Researcher: The target is an HPt domain-containing protein from Vibrio, with this sequence: MAETYIETMNHDVTQLEQLLLMGATSTQDALAILHKIKGSTAQLGLRTINQSAIYTEKLGKLASPDYPVALSSLMKEVKQSIVDVKNWKAYNARKANSPKVYCY

The starting nanobody, numbered sequentially along its chain, is: QVQLVESGGGLVQPGGSLRLSCAASGFTISTSDMGWYRQAPGKQRELVARFLPLDYTVYADSVKGRFTISGDNAKNTVYLQMNSLKPEDTAVYYCNALLYSRGGGREYYEYWGQGTQVTVSS

Predicted structure:
């Protein structure tokens, strides 16, 4: 789950940044990537980022004037989540050398 | 009336630096999707950098680590700081903005400045 999330989100961020460089911020291709981000954040239970992705996708579909701000905010949150999941994974790898573990 | 005015181009030696400015009027850069493009003689216009609100930036691979796009909301101006310039950076540099409207048809408008010449030569 964590490894798949890290790989998928890195790929999606890279693809979306390439679209931004092309000026394609609200195209079907960009919206499809936002939809994938929405799904991945829901699957890992990242509720706050998932709601940001839902909101951003909606604004992109409407070509809302609020879309660029929402998109920037979402991208920052996704990049931070990759860092956070990597740290969580590293912590759990260290605890795997311990006799007893847990988590919630 | 939307207008983009570039300035700061010129002649510079390899390894030198220039700072381009794009002064915007008719809209607020703090909520806008903006970028810099360039076009060398006989070549297609290519993307250099994009600037989204909250200082989210994306760069073409050819300029990463050398160029920095930034904004000054108080002056309503976007900058391109160009360091370690190379002869291959010689081009006309254009400012671009995408402005979104509240139309249900996914309407947005693209605006361009007139461009500013950058020449990197001995």

Modeller: All structures and binding outcomes here are computed predictions, not laboratory measurements.

Researcher: The first round makes V58L and G104S in the binder. V58, in CDR2, rests against target E17, L20 and L21, while G104, in CDR3, has no steady contact. Do these substitutions improve, impair or maintain binding?

Modeller: They likely impair it severely, and no reliable pose emerges. Leucine is still hydrophobic, but its extra length may fit poorly against that target helix. Losing the flexible glycine could also matter.

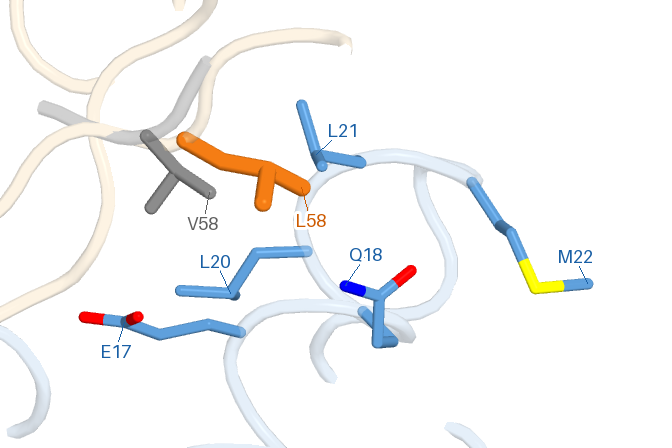
V58L is overlaid on the earlier pose near target E17, L20 and L21, with the old side chain gray, the new one orange and target residues blue. Only one of the repeated predictions is pictured each time, with dashes for its possible hydrogen bonds; only those that persist from model to model count as bonds in the text.

Researcher: Next, V58L comes with R102S, replacing a CDR3 arginine that lies against target P65. Is this variant expected to keep, gain or lose binding?

Modeller: It is likely to lose a great deal, again without a credible pose. The shared V58L is the natural suspect, though neither round isolates it.

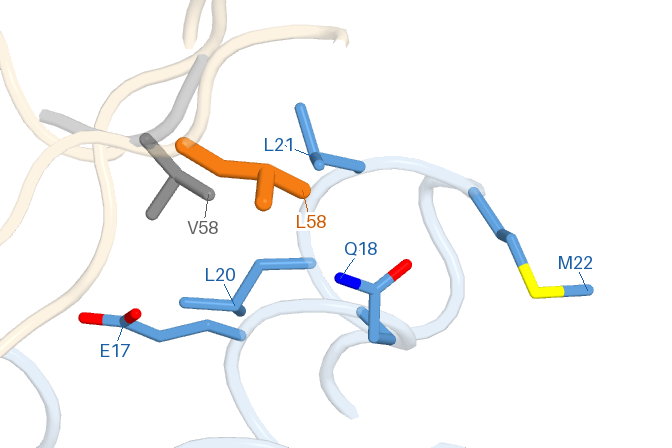
V58L is superimposed on the earlier pose beside target E17, Q18, L20, L21 and M22.

Researcher: Now take L52N, Y56T and E107W. In CDR2, L52 contacts target L20 and S72, while Y56 hydrogen-bonds to target E17 and K79 and packs against L20, S72, M75, K76 and K79. E107, in CDR3, grazes target A63. How does affinity compare with the reference, still the starting design?

Modeller: It is predicted to fall far short, and the binder cannot be placed reliably. Small polar side chains probably give up the hydrophobic packing of CDR2, though the bulky tryptophan may contribute.

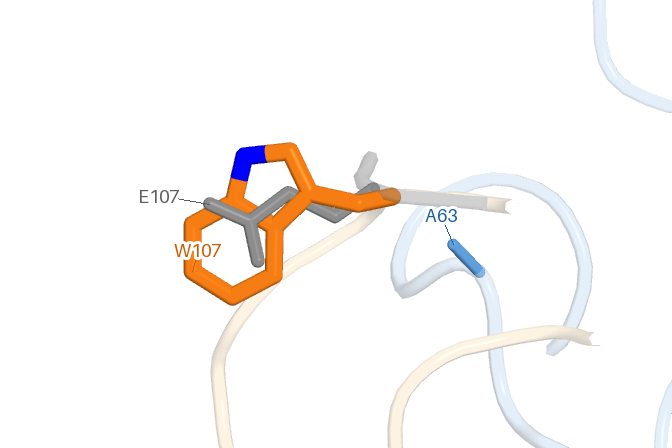
E107W is overlaid on the earlier pose next to target A63.

Researcher: Are L52I and S101T tolerated without loss of affinity? L52 sits against target L20 and S72, and S101, in CDR3, brushes target L62, A63 and P65.

Modeller: No, predicted affinity drops sharply, with no dependable pose. Both substitutions add a branch near the backbone, which might disturb the local fit, but their effects cannot be separated here.

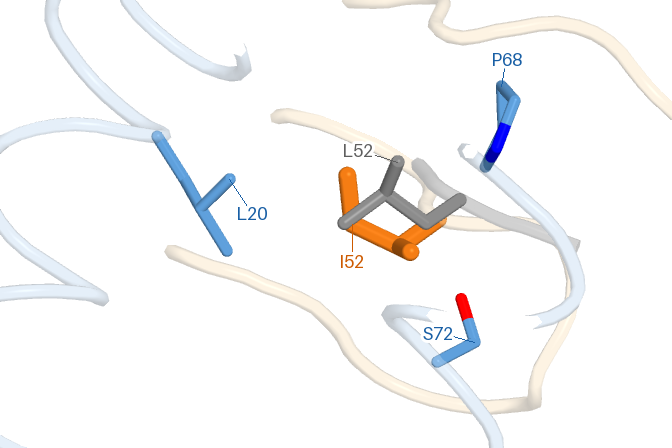
L52I is placed on the earlier pose among target L20, P68 and S72.

Researcher: T31M changes a CDR1 residue touching target V69, and Y56V replaces the tyrosine bridging target E17 and K79. Would this variant bind less well than the reference?

Modeller: Yes, far less well in the prediction, and its placement is uncertain. Valine has neither the reach nor the hydroxyl to link those two helices, a plausible cause, although T31M may share the blame.

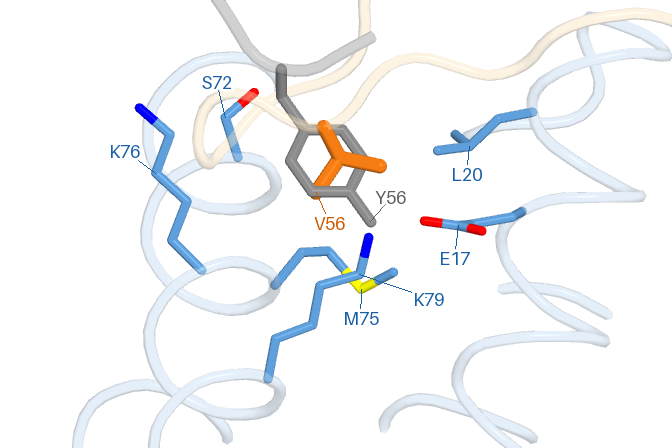
Y56V is overlaid on the earlier pose near target E17, M75, K76 and K79.

Researcher: L98N, S101T and R102S all lie in CDR3. L98 contacts target G23, S101 skims target L62, A63 and P65, and R102 leans on that same proline. Estimate whether they improve, impair or maintain binding.

Modeller: They likely improve it, and this variant becomes the reference. T101 forms a backbone-to-backbone hydrogen bond with target A63, S102 lightly touches target L62 through P65, and N98 has no steady contact. Binder R50 also gains packing against target G23. The loop may settle better without the long arginine, but no single substitution can take the credit.

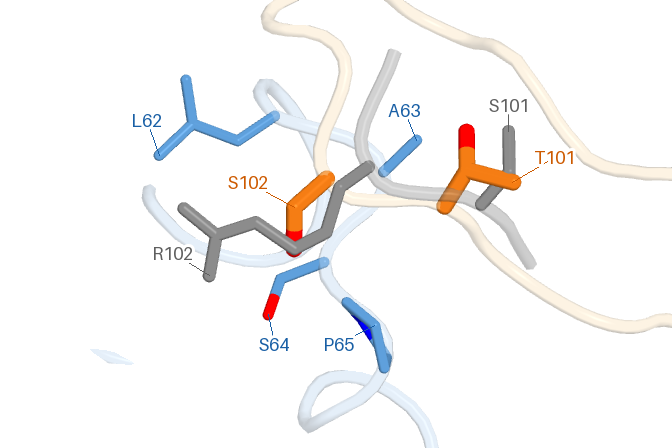
S101T and R102S are shown beside target L62, A63, S64 and P65.

Researcher: On that new reference come Y56I, S102L and E107D. Y56 bonds to target E17 and K79, S102 brushes target L62 through P65, and E107 grazes target A63. Should binding be kept, gained or lost?

Modeller: A large loss is expected, with no trustworthy pose. Isoleucine cannot make the tyrosine's hydrogen bonds, which suggests that hydrophobicity alone is insufficient there, though the CDR3 substitutions cloud the reading.

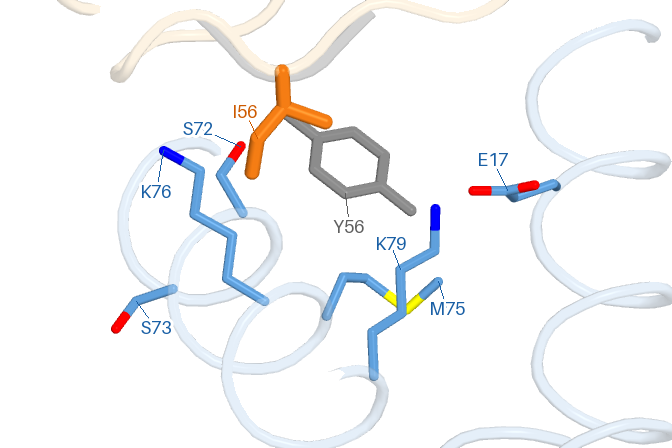
Y56I is superimposed on the earlier pose near target E17, M75, K76 and K79.

Researcher: D33V replaces a CDR1 aspartate now lying against target P68, and Y109D a CDR3 tyrosine with no stable contact. How does this variant compare with the reference?

Modeller: It outperforms the reference in predicted affinity, so both substitutions carry forward. V33 still meets target P68, and D109 has no steady partner. Binder L52 gains contact with target L71, binder L54 with target S72, and binder Y108 hydrogen-bonds to the backbone of target G23. Valine plausibly suits a nonpolar proline ring better than a charge does, but Y109D could help indirectly.

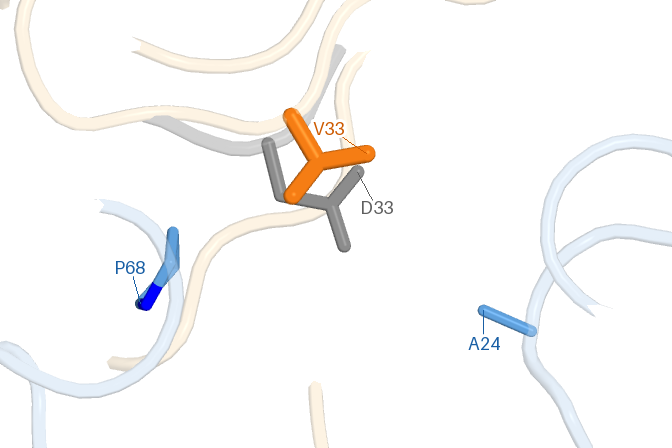
D33V is shown with target A24 and P68.

Researcher: Next are L52I, Y59V and Y108V. L52 contacts target L20 and L71, and Y59, in CDR2, grazes target L21. Y108, in CDR3, bonds to the backbone of target G23 and A24. Are they tolerated without loss of affinity?

Modeller: No, modelled affinity falls. I52 keeps target L20 but trades L71 for P68, and V59 still grazes target L21. V108 only brushes target S26 and A63. The lost hydrogen bonds and altered CDR2 packing are both reasonable explanations.

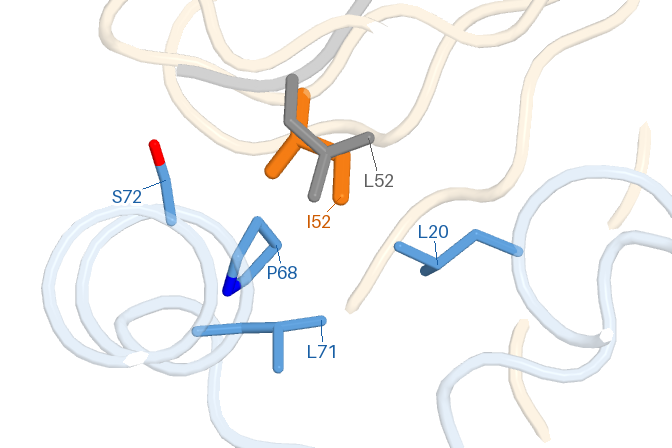
L52I is shown among target L20, P68, L71 and S72.

Researcher: Consider Y56K, S102A and Y108F. Y56 spans target E17 and K79, S102 skims target A63, and Y108 bonds to target G23 and A24. Would the variant bind less well?

Modeller: Yes, much less well by prediction, with no convincing pose. Both tyrosine hydroxyls disappear, and the new lysine may be repelled by target K76 and K79 despite the nearby E17.

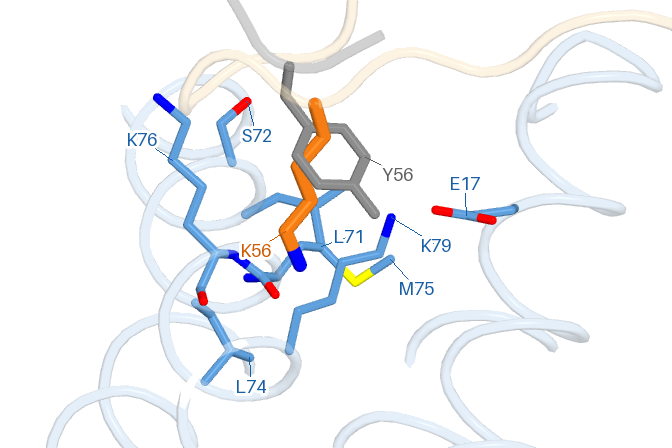
Y56K is overlaid on the earlier pose beside target E17, M75, K76 and K79.

Researcher: This round combines T31W, L54E and Y59I. T31 touches target V69, and Y59 brushes target L21. L54, in CDR2, lies along target S72, S73 and K76, with a backbone hydrogen bond to that lysine. Is binding improved, impaired or maintained?

Modeller: It is likely impaired heavily, and the pose shifts. E54 keeps the backbone bond but loses the packing, W31 only grazes target P65, D66 and P68, and I59 still brushes target L21. Glutamate may replace leucine's nonpolar surface poorly, and tryptophan may be too large for its site.

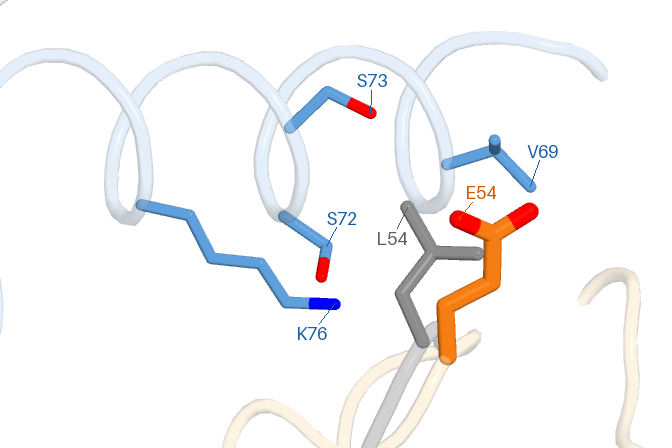
L54E is shown near target V69, S72, S73 and K76.

Researcher: T28S alters a CDR1 residue with no steady contact. E107G removes a glutamate that now packs against target T27 and hydrogen-bonds to its backbone and side chain. Is the variant expected to keep, gain or lose binding?

Modeller: It is likely to keep about the same binding, and the reference stays. S28 has no stable partner, G107 just brushes target A63, and binder L54 takes over target V69 from binder T31. The bonds to target T27 apparently add little, perhaps because water competes for them.

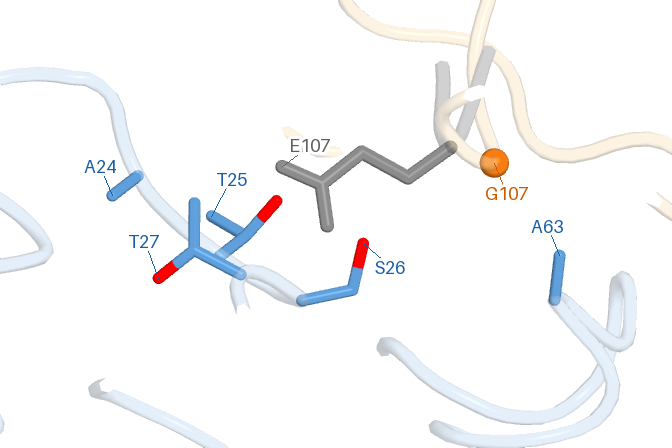
E107G is shown with target A24, T25, S26, T27 and A63.

Researcher: Now P53F joins L54E. P53, in CDR2, nestles against target P68 and V69 and makes a backbone hydrogen bond to target S72, while L54 covers target S72, S73 and K76. How does affinity compare with the reference?

Modeller: Computed affinity falls far short, and no pose is reliable. Proline may hold this turn in shape for both backbone bonds, but L54E has already featured in a large loss.

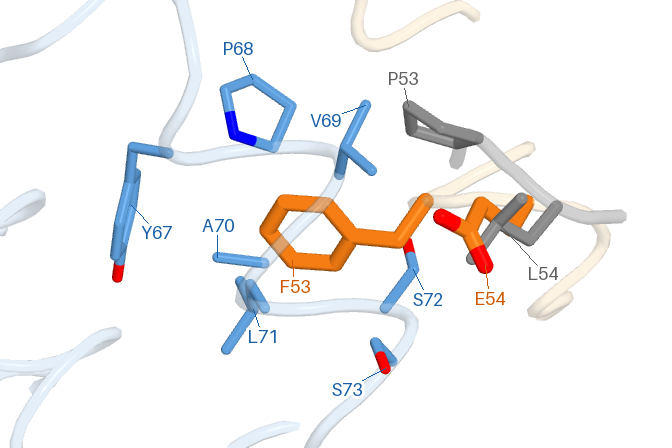
P53F and L54E are placed on the earlier pose along target Y67 through S73.

Researcher: Are V33N and P53K tolerated without loss of affinity? Both old residues contact target P68, and P53 also meets target V69 and S72.

Modeller: No, the predicted loss is large, and the binder finds no clear placement. Polar and charged groups probably suit the nonpolar patch at target P68 and V69 poorly.

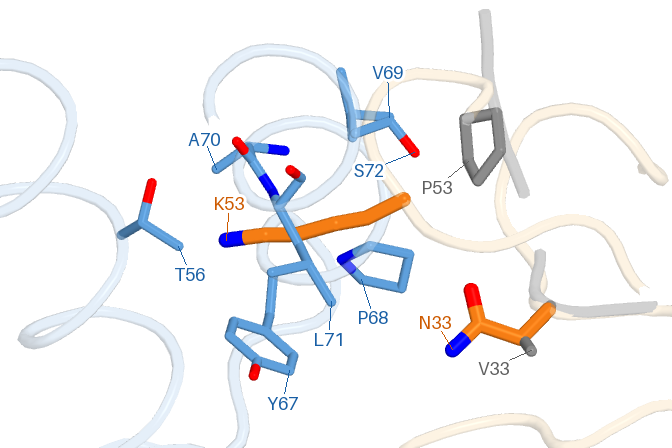
P53K and V33N are overlaid on the earlier pose near target P68, V69 and S72.

Researcher: L54F enlarges the leucine on target S72, S73 and K76, and E110D shortens a CDR3 residue with no consistent contact. Would this variant bind less well?

Modeller: Yes, it is expected to bind less well. F54 keeps its packing and backbone bond with target K76 but exchanges S72 and S73 for V69. Binder Y108 also loses its bond to target G23. A rigid ring may follow this helix less closely than leucine, although E110D is not excluded.

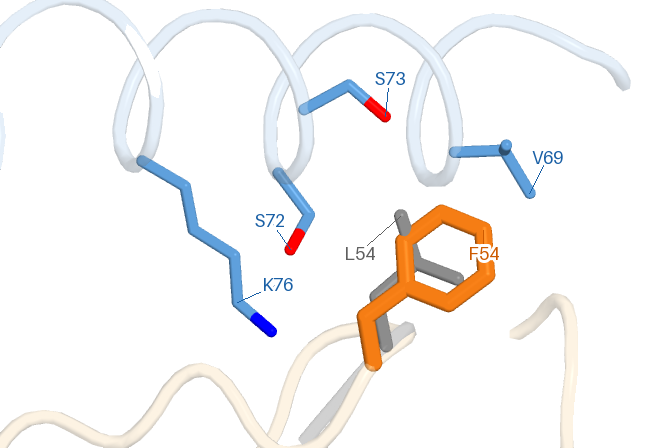
L54F is shown against target V69, S72, S73 and K76.

Researcher: Take R50T, P53Q and E107T. R50, in CDR2, hydrogen-bonds to the backbone of target L20, P53 meets target P68, V69 and S72, and E107 bonds to target T27. Estimate whether binding improves, suffers or holds.

Modeller: It likely suffers greatly. Yet T50 and Q53 keep their predecessors' contacts. T107 lets go of target T27, and binder L54 moves from target S72 and S73 toward V69, which binder T31 loses. These contacts do not explain so large a drop well.

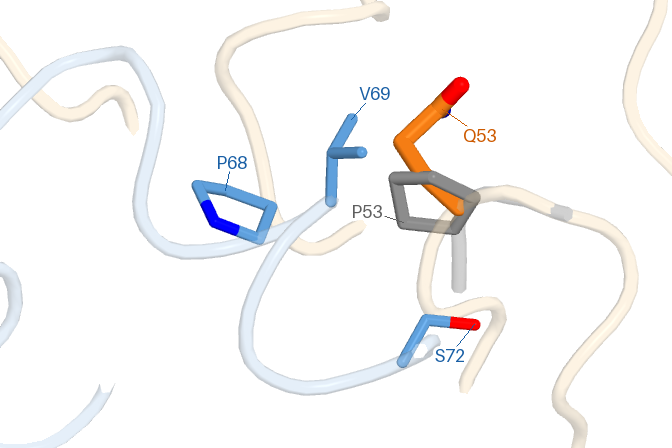
P53Q is shown beside target P68, V69 and S72.

Researcher: Another round makes P53I, T101F and Y108M. P53 rests on target P68 and V69, T101 now only grazes target P65, and Y108 bonds to target G23 and A24. Should the variant keep, gain or lose binding?

Modeller: It is likely to lose heavily, leaving no dependable pose. Isoleucine is nonpolar too, so proline's shape may be what counts, but either CDR3 substitution could also be responsible.

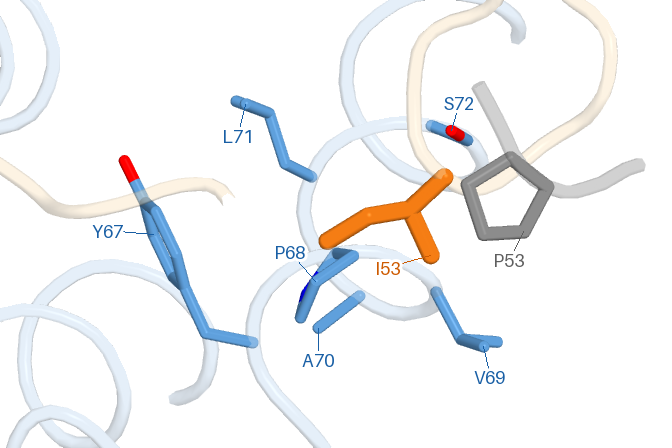
P53I is superimposed on the earlier pose along target Y67 through S72.

Researcher: Y100L, G103P and Y108W all alter CDR3. Y100 lies against target Y67 and P68, G103 brushes target L62 and A63, and Y108 bonds to target G23 and A24. How does this variant compare with the reference?

Modeller: Its predicted affinity falls short. L100 moves to target A63, S64 and P65, and P103 has no steady contact. W108 takes over target Y67 and P68 and bonds to target S26. That rearrangement may not repay the lost bonds to the target backbone.

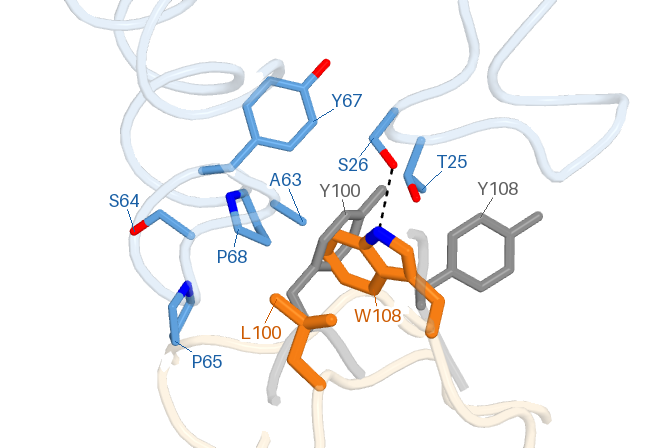
Y108W and Y100L are shown with target S26, A63, P65, Y67 and P68.

Researcher: Which design is best overall?

Modeller: The predictions favor the one carrying D33V, L98N, S101T, R102S and Y109D. It ranks above the start, and its interface is modelled with moderate confidence.

Its sequence is: QVQLVESGGGLVQPGGSLRLSCAASGFTISTSVMGWYRQAPGKQRELVARFLPLDYTVYADSVKGRFTISGDNAKNTVYLQMNSLKPEDTAVYYCNANLYTSGGGREYDEYWGQGTQVTVSS

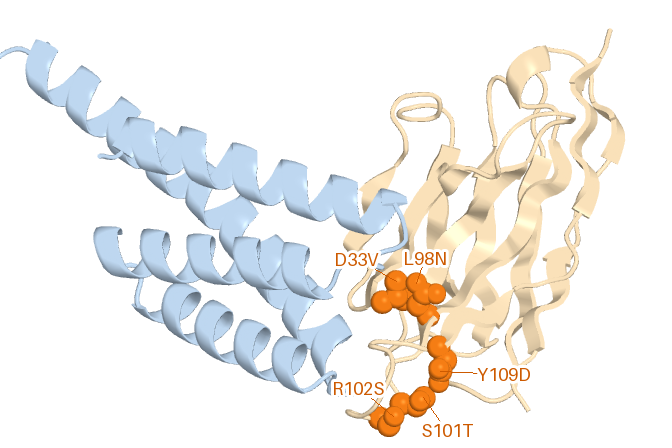
The final complex shows the target in pale blue and the binder in pale orange, with side chains that differ from the start as orange spheres.

Researcher: What does this target want from a binder?

Modeller: The substitutions come in groups, so individual preferences are inferences. The predictions favor a CDR2 fitted closely to the target's helices: tyrosine at 56 to bridge target E17 and K79, proline at 53 against target P68 and V69, leucines at 52 and 54, and compact valine at 58 beside target L21.

Around that core, they favor a small residue at binder position 31, nonpolar valine at 33, arginine at 50, and tyrosines at 100 and 108, the first for packing and the second for bonds to the target backbone. Binder T28 and E107 appear more forgiving, at least toward smaller residues. The predictions argue against replacing Y56 or P53, adding charge at 53, 54 or 56, and assuming that one hydrophobic side chain can stand in for another in CDR2.